Fitting a minibinder to galactoside O-acetyltransferase

An exposed protein strand poses a two-part chemical problem. Its backbone offers hydrogen bonds, but a partner has to compete with water for them. Its side chains, some oily and some polar, each call for a neighbour of suitable shape and character. We meet that problem on galactoside O-acetyltransferase from Gammaproteobacteria, at a site made of short strands and loops.

Here is the target sequence, which may be one domain of the protein: MKKIILFYGHLVRLITIFLPDTPLTMRFRGYLYSFMMKGCGSNFQVSSTSVIRGLQNIIVGDNVYLGPNSYLLSVCEIELSDEVLIAMNTVIVDGNHGEHNGSYRFAKGKRQKVIIGSGTWVAANCVISAGAEIGNGCVIGACCHVNSKIVDKAIVFSNNRSKVAKNEG

And here is our starting binder, 75 residues long: DDDDDEEEQTISAANPEEVLEFLRNHFGVDFDADPDLLQQILQALQQIYPDNGGPEEQRFRIRRRGGLFIIQRIN

A model of the two together, with the target as the first chain:
Amino acid sequence: MKKIILFYGHLVRLITIFLPDTPLTMRFRGYLYSFMMKGCGSNFQVSSTSVIRGLQNIIVGDNVYLGPNSYLLSVCEIELSDEVLIAMNTVIVDGNHGEHNGSYRFAKGKRQKVIIGSGTWVAANCVISAGAEIGNGCVIGACCHVNSKIVDKAIVFSNNRSKVAKNEG
Amino acid sequence: DDDDDEEEQTISAANPEEVLEFLRNHFGVDFDADPDLLQQILQALQQIYPDNGGPEEQRFRIRRRGGLFIIQRIN
Repeated sequence: MKKIILFYGHLVRLITIFLPDTPLTMRFRGYLYSFMMKGCGSNFQVSSTSVIRGLQNIIVGDNVYLGPNSYLLSVCEIELSDEVLIAMNTVIVDGNHGEHNGSYRFAKGKRQKVIIGSGTWVAANCVISAGAEIGNGCVIGACCHVNSKIVDKAIVFSNNRSKVAKNEG
Repeated sequence: DDDDDEEEQTISAANPEEVLEFLRNHFGVDFDADPDLLQQILQALQQIYPDNGGPEEQRFRIRRRGGLFIIQRIN
């Protein structure tokens, strides 16, 4: 039952939350998470405020960093290759809700794995959602939503929101 | 339609600042609103340009995909 793994992840966060983030304490936290993960390389560093749900579906490579308030939720598969850097407040999810009779709460949507290639930097406040295949050596700028394939060594950023047109009569 | 990768520009730029100016002037990107993003993009672009003065400009394909801009060096 996957509830045991959910409880384990919650417990790891609970017992280590009082350790300030240093490379050593973050690596210790990552080590504890690794026991229930689908795969985990060396030097997995996890912030005290990160939330990781679906550990059994998550593969990380060597030297992966999860920054403060990052949130991973896997119902399918999330793979973070070597030296992936996930900055603060970034969300990674591989599932969606569907719709049934005007309601979304219980409807299952499409689930599609998320892959982030080696050396990619995902900056703060990004949403990486189902179907994202981000290549190696990319820079994903802050406040981006990515749900598709990004070629290797791309620099991706989002447009400024202040340019939204108004349609007042 | 809204999710089409419809707009693609190919530019030549001698330095990272020319790429940023093209983005600002052609697409109206406001880097002043997010100086940390500006620095991240500059740092990534500067790794493409050799420090020791290669005279040739670099060519970039800049794609617009929904709300995203995707910058890729092309040879």

All the structures here are computed, and the effect of every edit is inferred from those predictions, with nothing measured.

At the start, the binder's third strand pairs with the target's backbone at Ile155 and Phe157, while its first two helices lie against those same residues' side chains. Each step edits the best design so far, which I call the baseline, and is compared with it.

We begin with Gln43 to Leu, in the binder's second helix, where the glutamine grazes the target's Trp121. Carrying this edit, the modelled complex appears about as stable as the baseline. The leucine finds no lasting contact, so this position probably lies too far out for an oily side chain to help. We keep the glutamine.

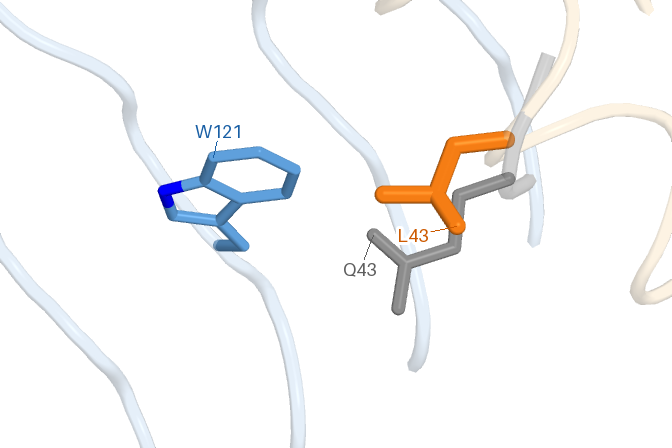
Gln43 to Leu beside the target's Trp121, with the old side chain in gray, the new one in orange and target residues in blue. Throughout, dashed lines are the polar contacts of just the one model drawn; the text goes by what most predictions agree on, which may be fewer bonds.

Next is Ser12 to Leu, in the binder's first strand, where the serine has no steady contact with the target. The predicted affinity is essentially level. The leucine makes no contact either, and although a salt bridge appears between binder Asp34 and target Arg161, it brings no evident benefit. The baseline stands.

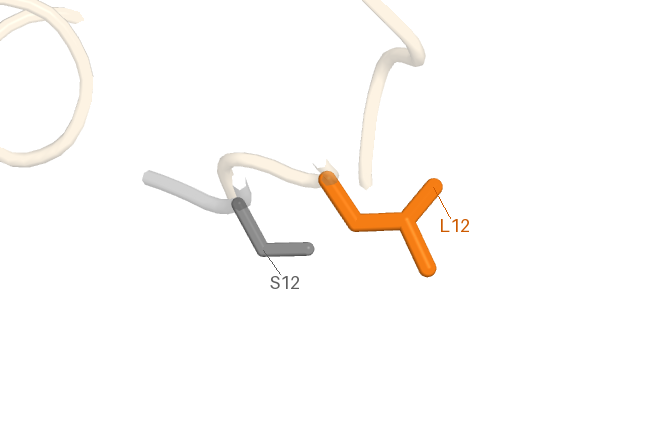
Ser12 to Leu, with no target residue near enough to draw.

Now take Leu45 to Pro together with Phe69 to Tyr. Leu45, in the second helix, rests on the target's Ile155. Phe69, in the third strand, shares a backbone hydrogen bond with target Phe157 and lies against it and Asn159. This variant is predicted to bind less tightly, and we discard it.

The proline loses Ile155, and the tyrosine keeps the backbone bond and Asn159 but stops packing against Phe157. Binder Val-free helix contacts suffer too: Ile41 and Ala44 come away from the target, though binder Phe31 reaches Phe157. Proline lacks the amide hydrogen a helix needs, so distortion is plausible, but we cannot separate the two edits.

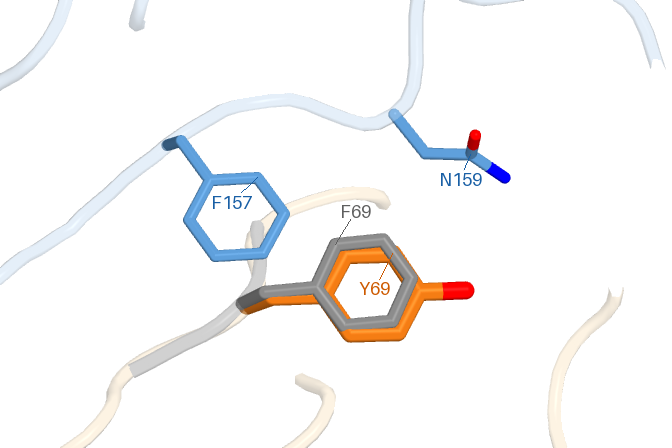
Phe69 to Tyr, with the target's Phe157 and Asn159.

In the first helix we try Leu23 to Phe, where the leucine leans on the target's Phe157. The computed complex looks about as stable as before. The new ring meets the same partner, while binder Ile71 slips off the side chain of target Ile155. Either hydrophobic residue seems to serve, and leucine stays.

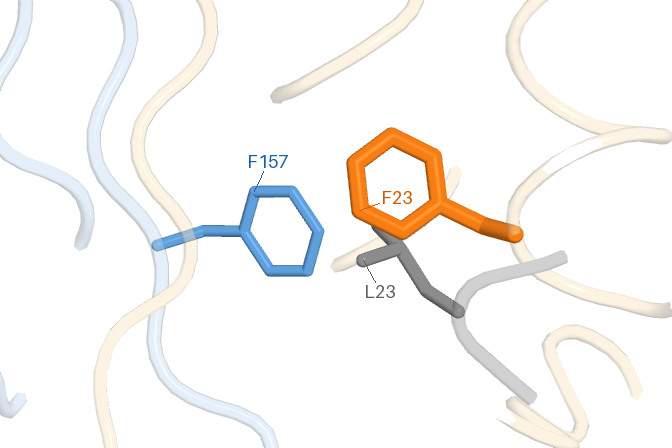
Leu23 to Phe, next to the target's Phe157.

The next step combines Gln40 to Glu with Ile70 to Phe. Gln40, in the second helix, touches target Trp121, and Ile70, in the third strand, sits against target Ile150 and Val156. Predicted affinity falls, so neither edit is kept. The variant cannot be placed on the target with confidence, which leaves no reliable contacts to read. The added charge or the bulkier ring could be responsible.

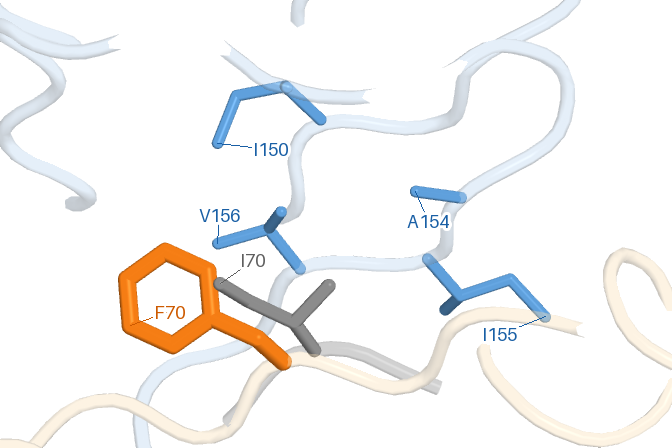
Ile70 to Phe, with the target's Ile150, Ala154, Ile155 and Val156.

We turn to Gly28 to Ser, in a binder loop with no steady target contact at that position. The variant is expected to bind about as tightly as the baseline. The serine only brushes target Asn159, presumably too lightly to matter, and we retain glycine.

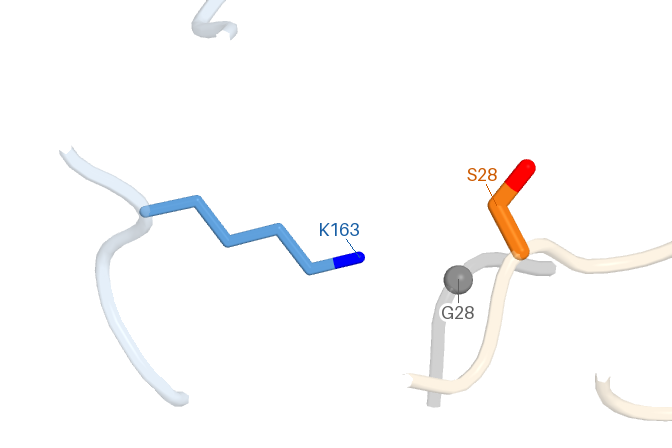
Gly28 to Ser, with the target's Lys163.

Back in the second helix comes Ile41 to Val. The isoleucine lies against both Ile155 and Phe157 of the target. With valine, the modelled complex appears more stable, and this becomes our baseline.

Valine retains only Phe157. Meanwhile binder Gln40 gains contact with target Gly141, and binder Ile71 stops packing on Ile155. Removing a methyl group may let the helix settle differently, though the contacts alone do not explain the gain.

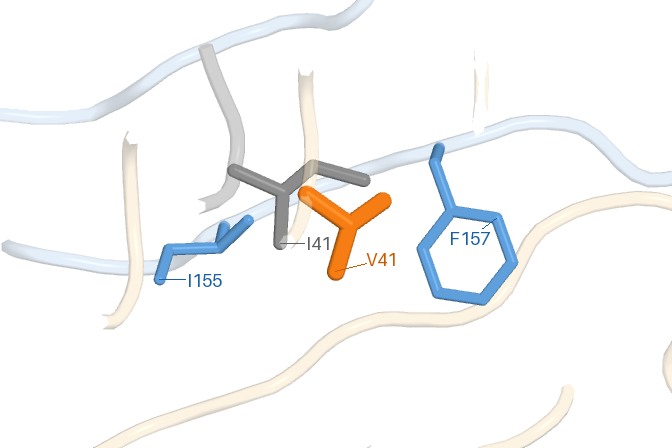
Ile41 to Val, with the target's Ile155 and Phe157.

Now consider Leu23 to Pro with Arg65 to Lys. Leu23 rests on target Phe157, while Arg65, in the binder's second strand, hydrogen-bonds to target Ser148 and the backbone of Lys149. The result is a large predicted loss of affinity, and both edits are dropped.

The proline hardly reaches Phe157, and the lysine merely skims Ser148. Binder Gly67 loses its backbone bond to target Asn159, and binder Ile70 leaves target Ile150, although binder Phe31 picks up Phe157. Proline may disturb the first helix, and lysine lacks arginine's broad array of hydrogen-bond donors. Either could contribute.

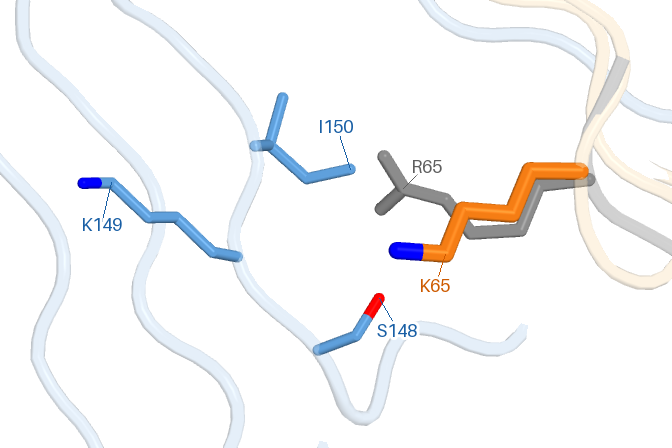
Arg65 to Lys, with the target's Ser148, Lys149 and Ile150.

Next we make Gln40 to Phe. In the current baseline, this glutamine touches target Gly141 and Ala142 and hydrogen-bonds to the latter's backbone. The variant is predicted to bind more tightly, and we carry it forward.

The ring gives up that hydrogen bond and spreads across target Val139, Gly141 and Phe157. Glycine has no side chain, so it leaves room for a flat ring to approach. Covering this largely nonpolar patch seems to be worth more than the lost bond.

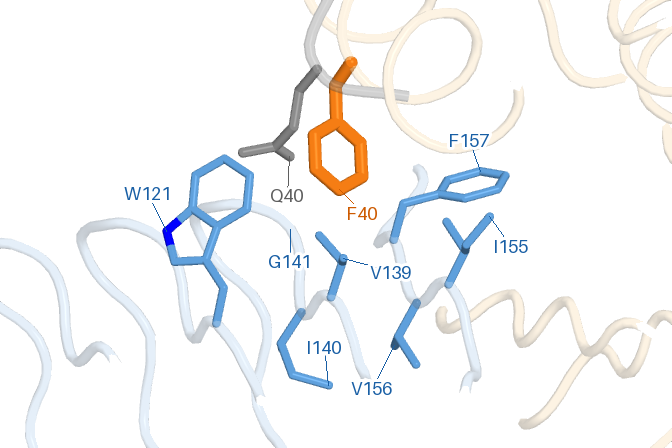
Gln40 to Phe, among target residues including Trp121, Val139, Gly141, Ile155 and Phe157.

Then comes Ala33 to Leu, in a binder loop where the alanine just reaches target Lys163. The computed stability of the complex hardly changes. Leucine grazes target Arg161 instead, apparently exchanging one marginal contact for another. Alanine remains.

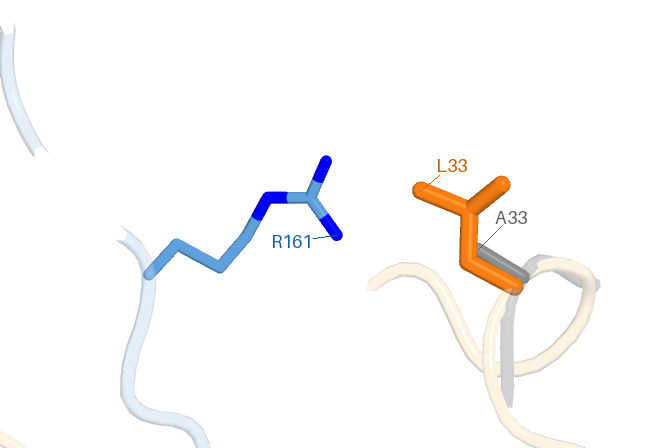
Ala33 to Leu near the target's Arg161, with the old binder laid onto the new pose.

We now pair Ala33 to Glu with Leu68 to Ser. Ala33 again has its faint contact with target Lys163, while Leu68, in the third strand, nestles against target Cys144, Val156 and Ser158. Predicted affinity drops sharply, and we reject the pair.

The glutamate only brushes target Arg161. The serine has just glancing contact with Phe157 and Ser158, and binder Arg65 loses its bond to the Lys149 backbone. Stripping away the leucine's hydrophobic bulk is the likelier cause, since position 33 accepts another substitution, but the glutamate is not tested alone.

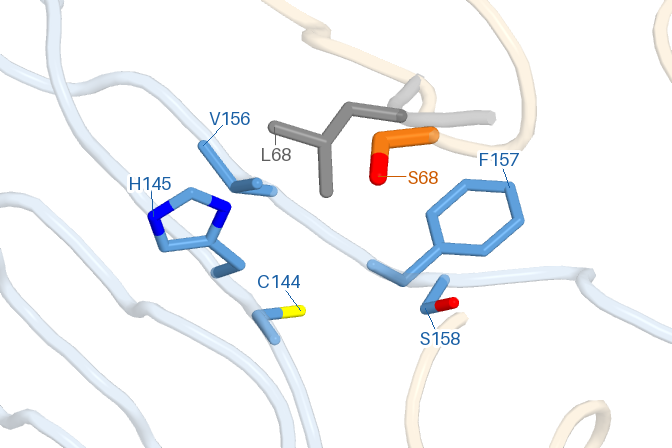
Leu68 to Ser, with the target's Cys144, His145, Val156, Phe157 and Ser158.

The following step is Leu37 to Ala, in the second helix, where leucine presses on target Phe157. This variant is expected to bind less tightly. Alanine scarcely reaches the ring. Since it suits a helix well, the lost packing is the natural explanation, and we keep leucine.

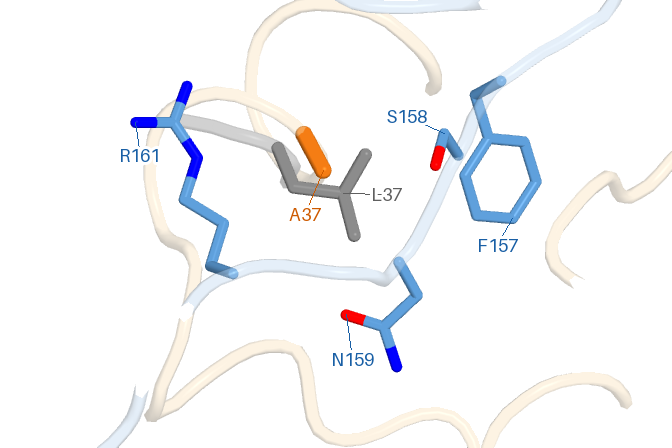
Leu37 to Ala, with the target's Phe157, Ser158, Asn159 and Arg161.

Now we try Arg65 to Trp, replacing the binder's hydrogen-bond partner for target Ser148 and the Lys149 backbone. The modelled complex appears less stable than the baseline. Tryptophan lies against Ser148 but makes neither bond, and binder Gly67 again loses its backbone link to target Asn159. Together with the lysine variant, this suggests that arginine's bonding geometry matters more than bulk or charge alone. Arginine stays.

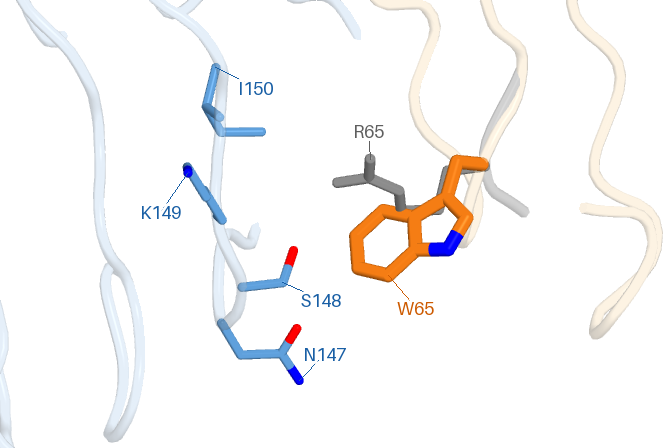
Arg65 to Trp, with the target's Asn147, Ser148, Lys149 and Ile150.

Two binder loops change next, with Val29 to Ile and Gly67 to Arg. At this point Val29 only skims target Phe157 and Asn159, and Gly67 has its backbone bond to Asn159. We get a predicted gain in affinity, and both edits enter the baseline.

The longer isoleucine now rests properly against Phe157 and Asn159. The arginine preserves the backbone bond and adds a hydrogen bond to the backbone of target Asn160. Both changes look useful, but we cannot divide the credit.

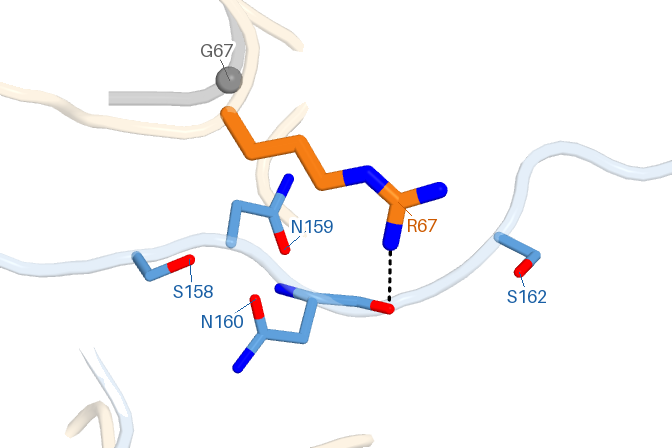
Gly67 to Arg, with the target's Ser158, Asn159, Asn160 and Ser162.

We move to Asn52 to His, at a binder loop position with no lasting target contact. The variant is predicted to bind about as tightly as the baseline. Histidine also stays clear of the target, which probably explains the indifference, and the edit is left behind.

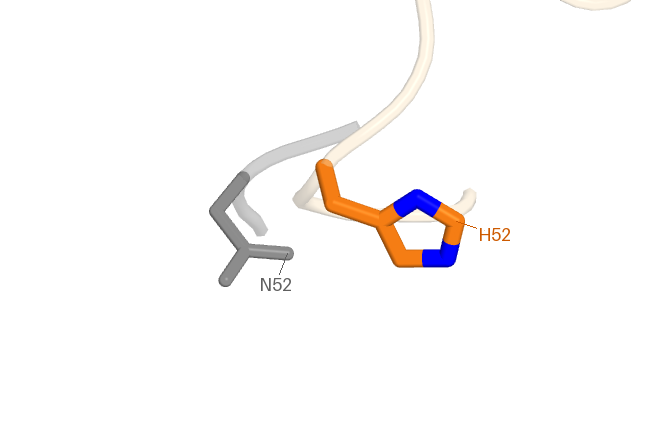
Asn52 to His, with no target residue within drawing range.

In the third strand we make Ile71 to Met. The isoleucine shares a backbone hydrogen bond with target Ile155. Carrying methionine, the computed complex appears about equally stable. The bond survives and the new side chain reaches Ile155, but binder Leu45 loses its contact there. The two changes may cancel, and we keep isoleucine.

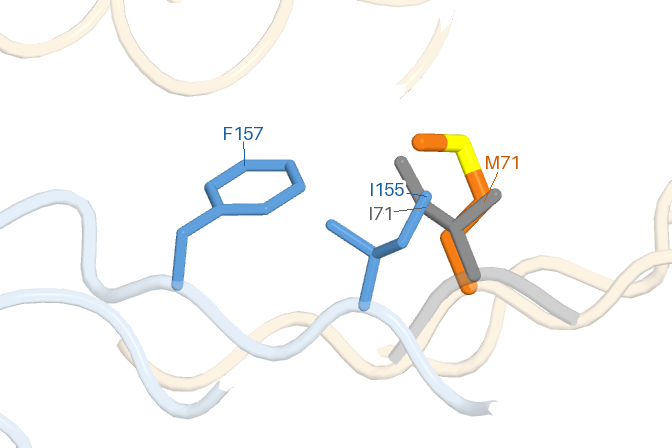
Ile71 to Met, with the target's Ile155 and Phe157.

Next is Phe40 to Glu. The binder's ring now covers target Val139, Gly141, Ile155 and Phe157. Predicted affinity goes down, so the edit is not adopted. Glutamate keeps Gly141 and hydrogen-bonds to the Ala142 backbone, much as glutamine does, but leaves the hydrophobic side chains. That bond seems a poor replacement for the ring's coverage.

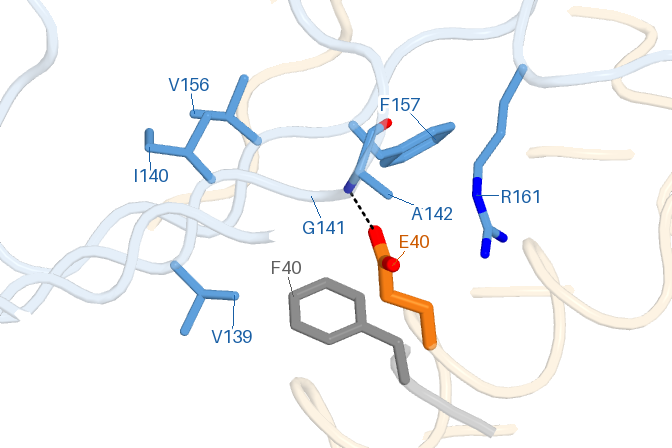
Phe40 to Glu, among target residues including Val139, Gly141, Ala142 and Phe157.

At the same position we try Phe40 to Leu, starting from the same ring contacts. This variant is predicted to bind far less tightly, and phenylalanine stays.

Leucine touches only target Gly141, and binder Ile29 comes away from target Asn159. Being oily is apparently not enough. Leucine offers neither the ring's span nor the backbone bond made by glutamine and glutamate, which may explain the size of the loss.

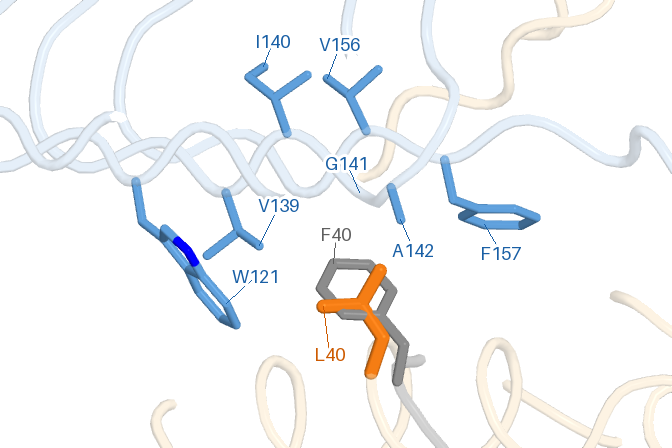
Phe40 to Leu, among target residues including Trp121, Val139, Gly141 and Phe157.

Our best design therefore carries Val29 to Ile, Gln40 to Phe, Ile41 to Val and Gly67 to Arg. It is predicted to bind far better than the start, with a confidently modelled interface.

Here is its sequence: DDDDDEEEQTISAANPEEVLEFLRNHFGIDFDADPDLLQFVLQALQQIYPDNGGPEEQRFRIRRRGRLFIIQRIN

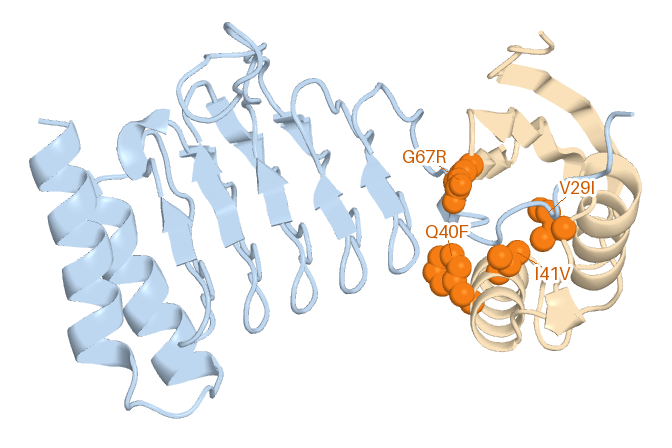
The whole final complex, with the target in pale blue, the binder in pale orange and side chains that differ from the start as orange spheres.

So what does this target want? The predictions favor a binder that pairs with the backbone at target Ile155, Phe157 and Asn159, through binder positions 71, 69 and 67, and surrounds Phe157 with hydrophobic side chains. Binder Leu23, Ile29, Leu37, Val41 and Phe69 share that job, while Ala44 and Leu45 cover target Ile155. Position 40 does best with a broad aromatic ring reaching from target Val139 and Gly141 to Phe157. At 41, the smaller valine is preferred to isoleucine.

On the strand's other face, the favored design keeps hydrophobic Leu68 against target Cys144 and Ile70 against Ile150 and Val156, though the evidence for each comes from paired edits. Arg65 supplies hydrogen bonds to target Ser148 and Lys149. Arg67, introduced alongside Ile29, reaches the backbone of target Asn160.

The predictions argue against shrinking Leu37, replacing Arg65, or trading Phe40 for leucine or glutamate. With less certainty, they also argue against proline in the contacting helices and serine at 68. The edits tried away from the interface or at its fringe, at binder positions 12, 28, 43 and 52, offer no predicted benefit.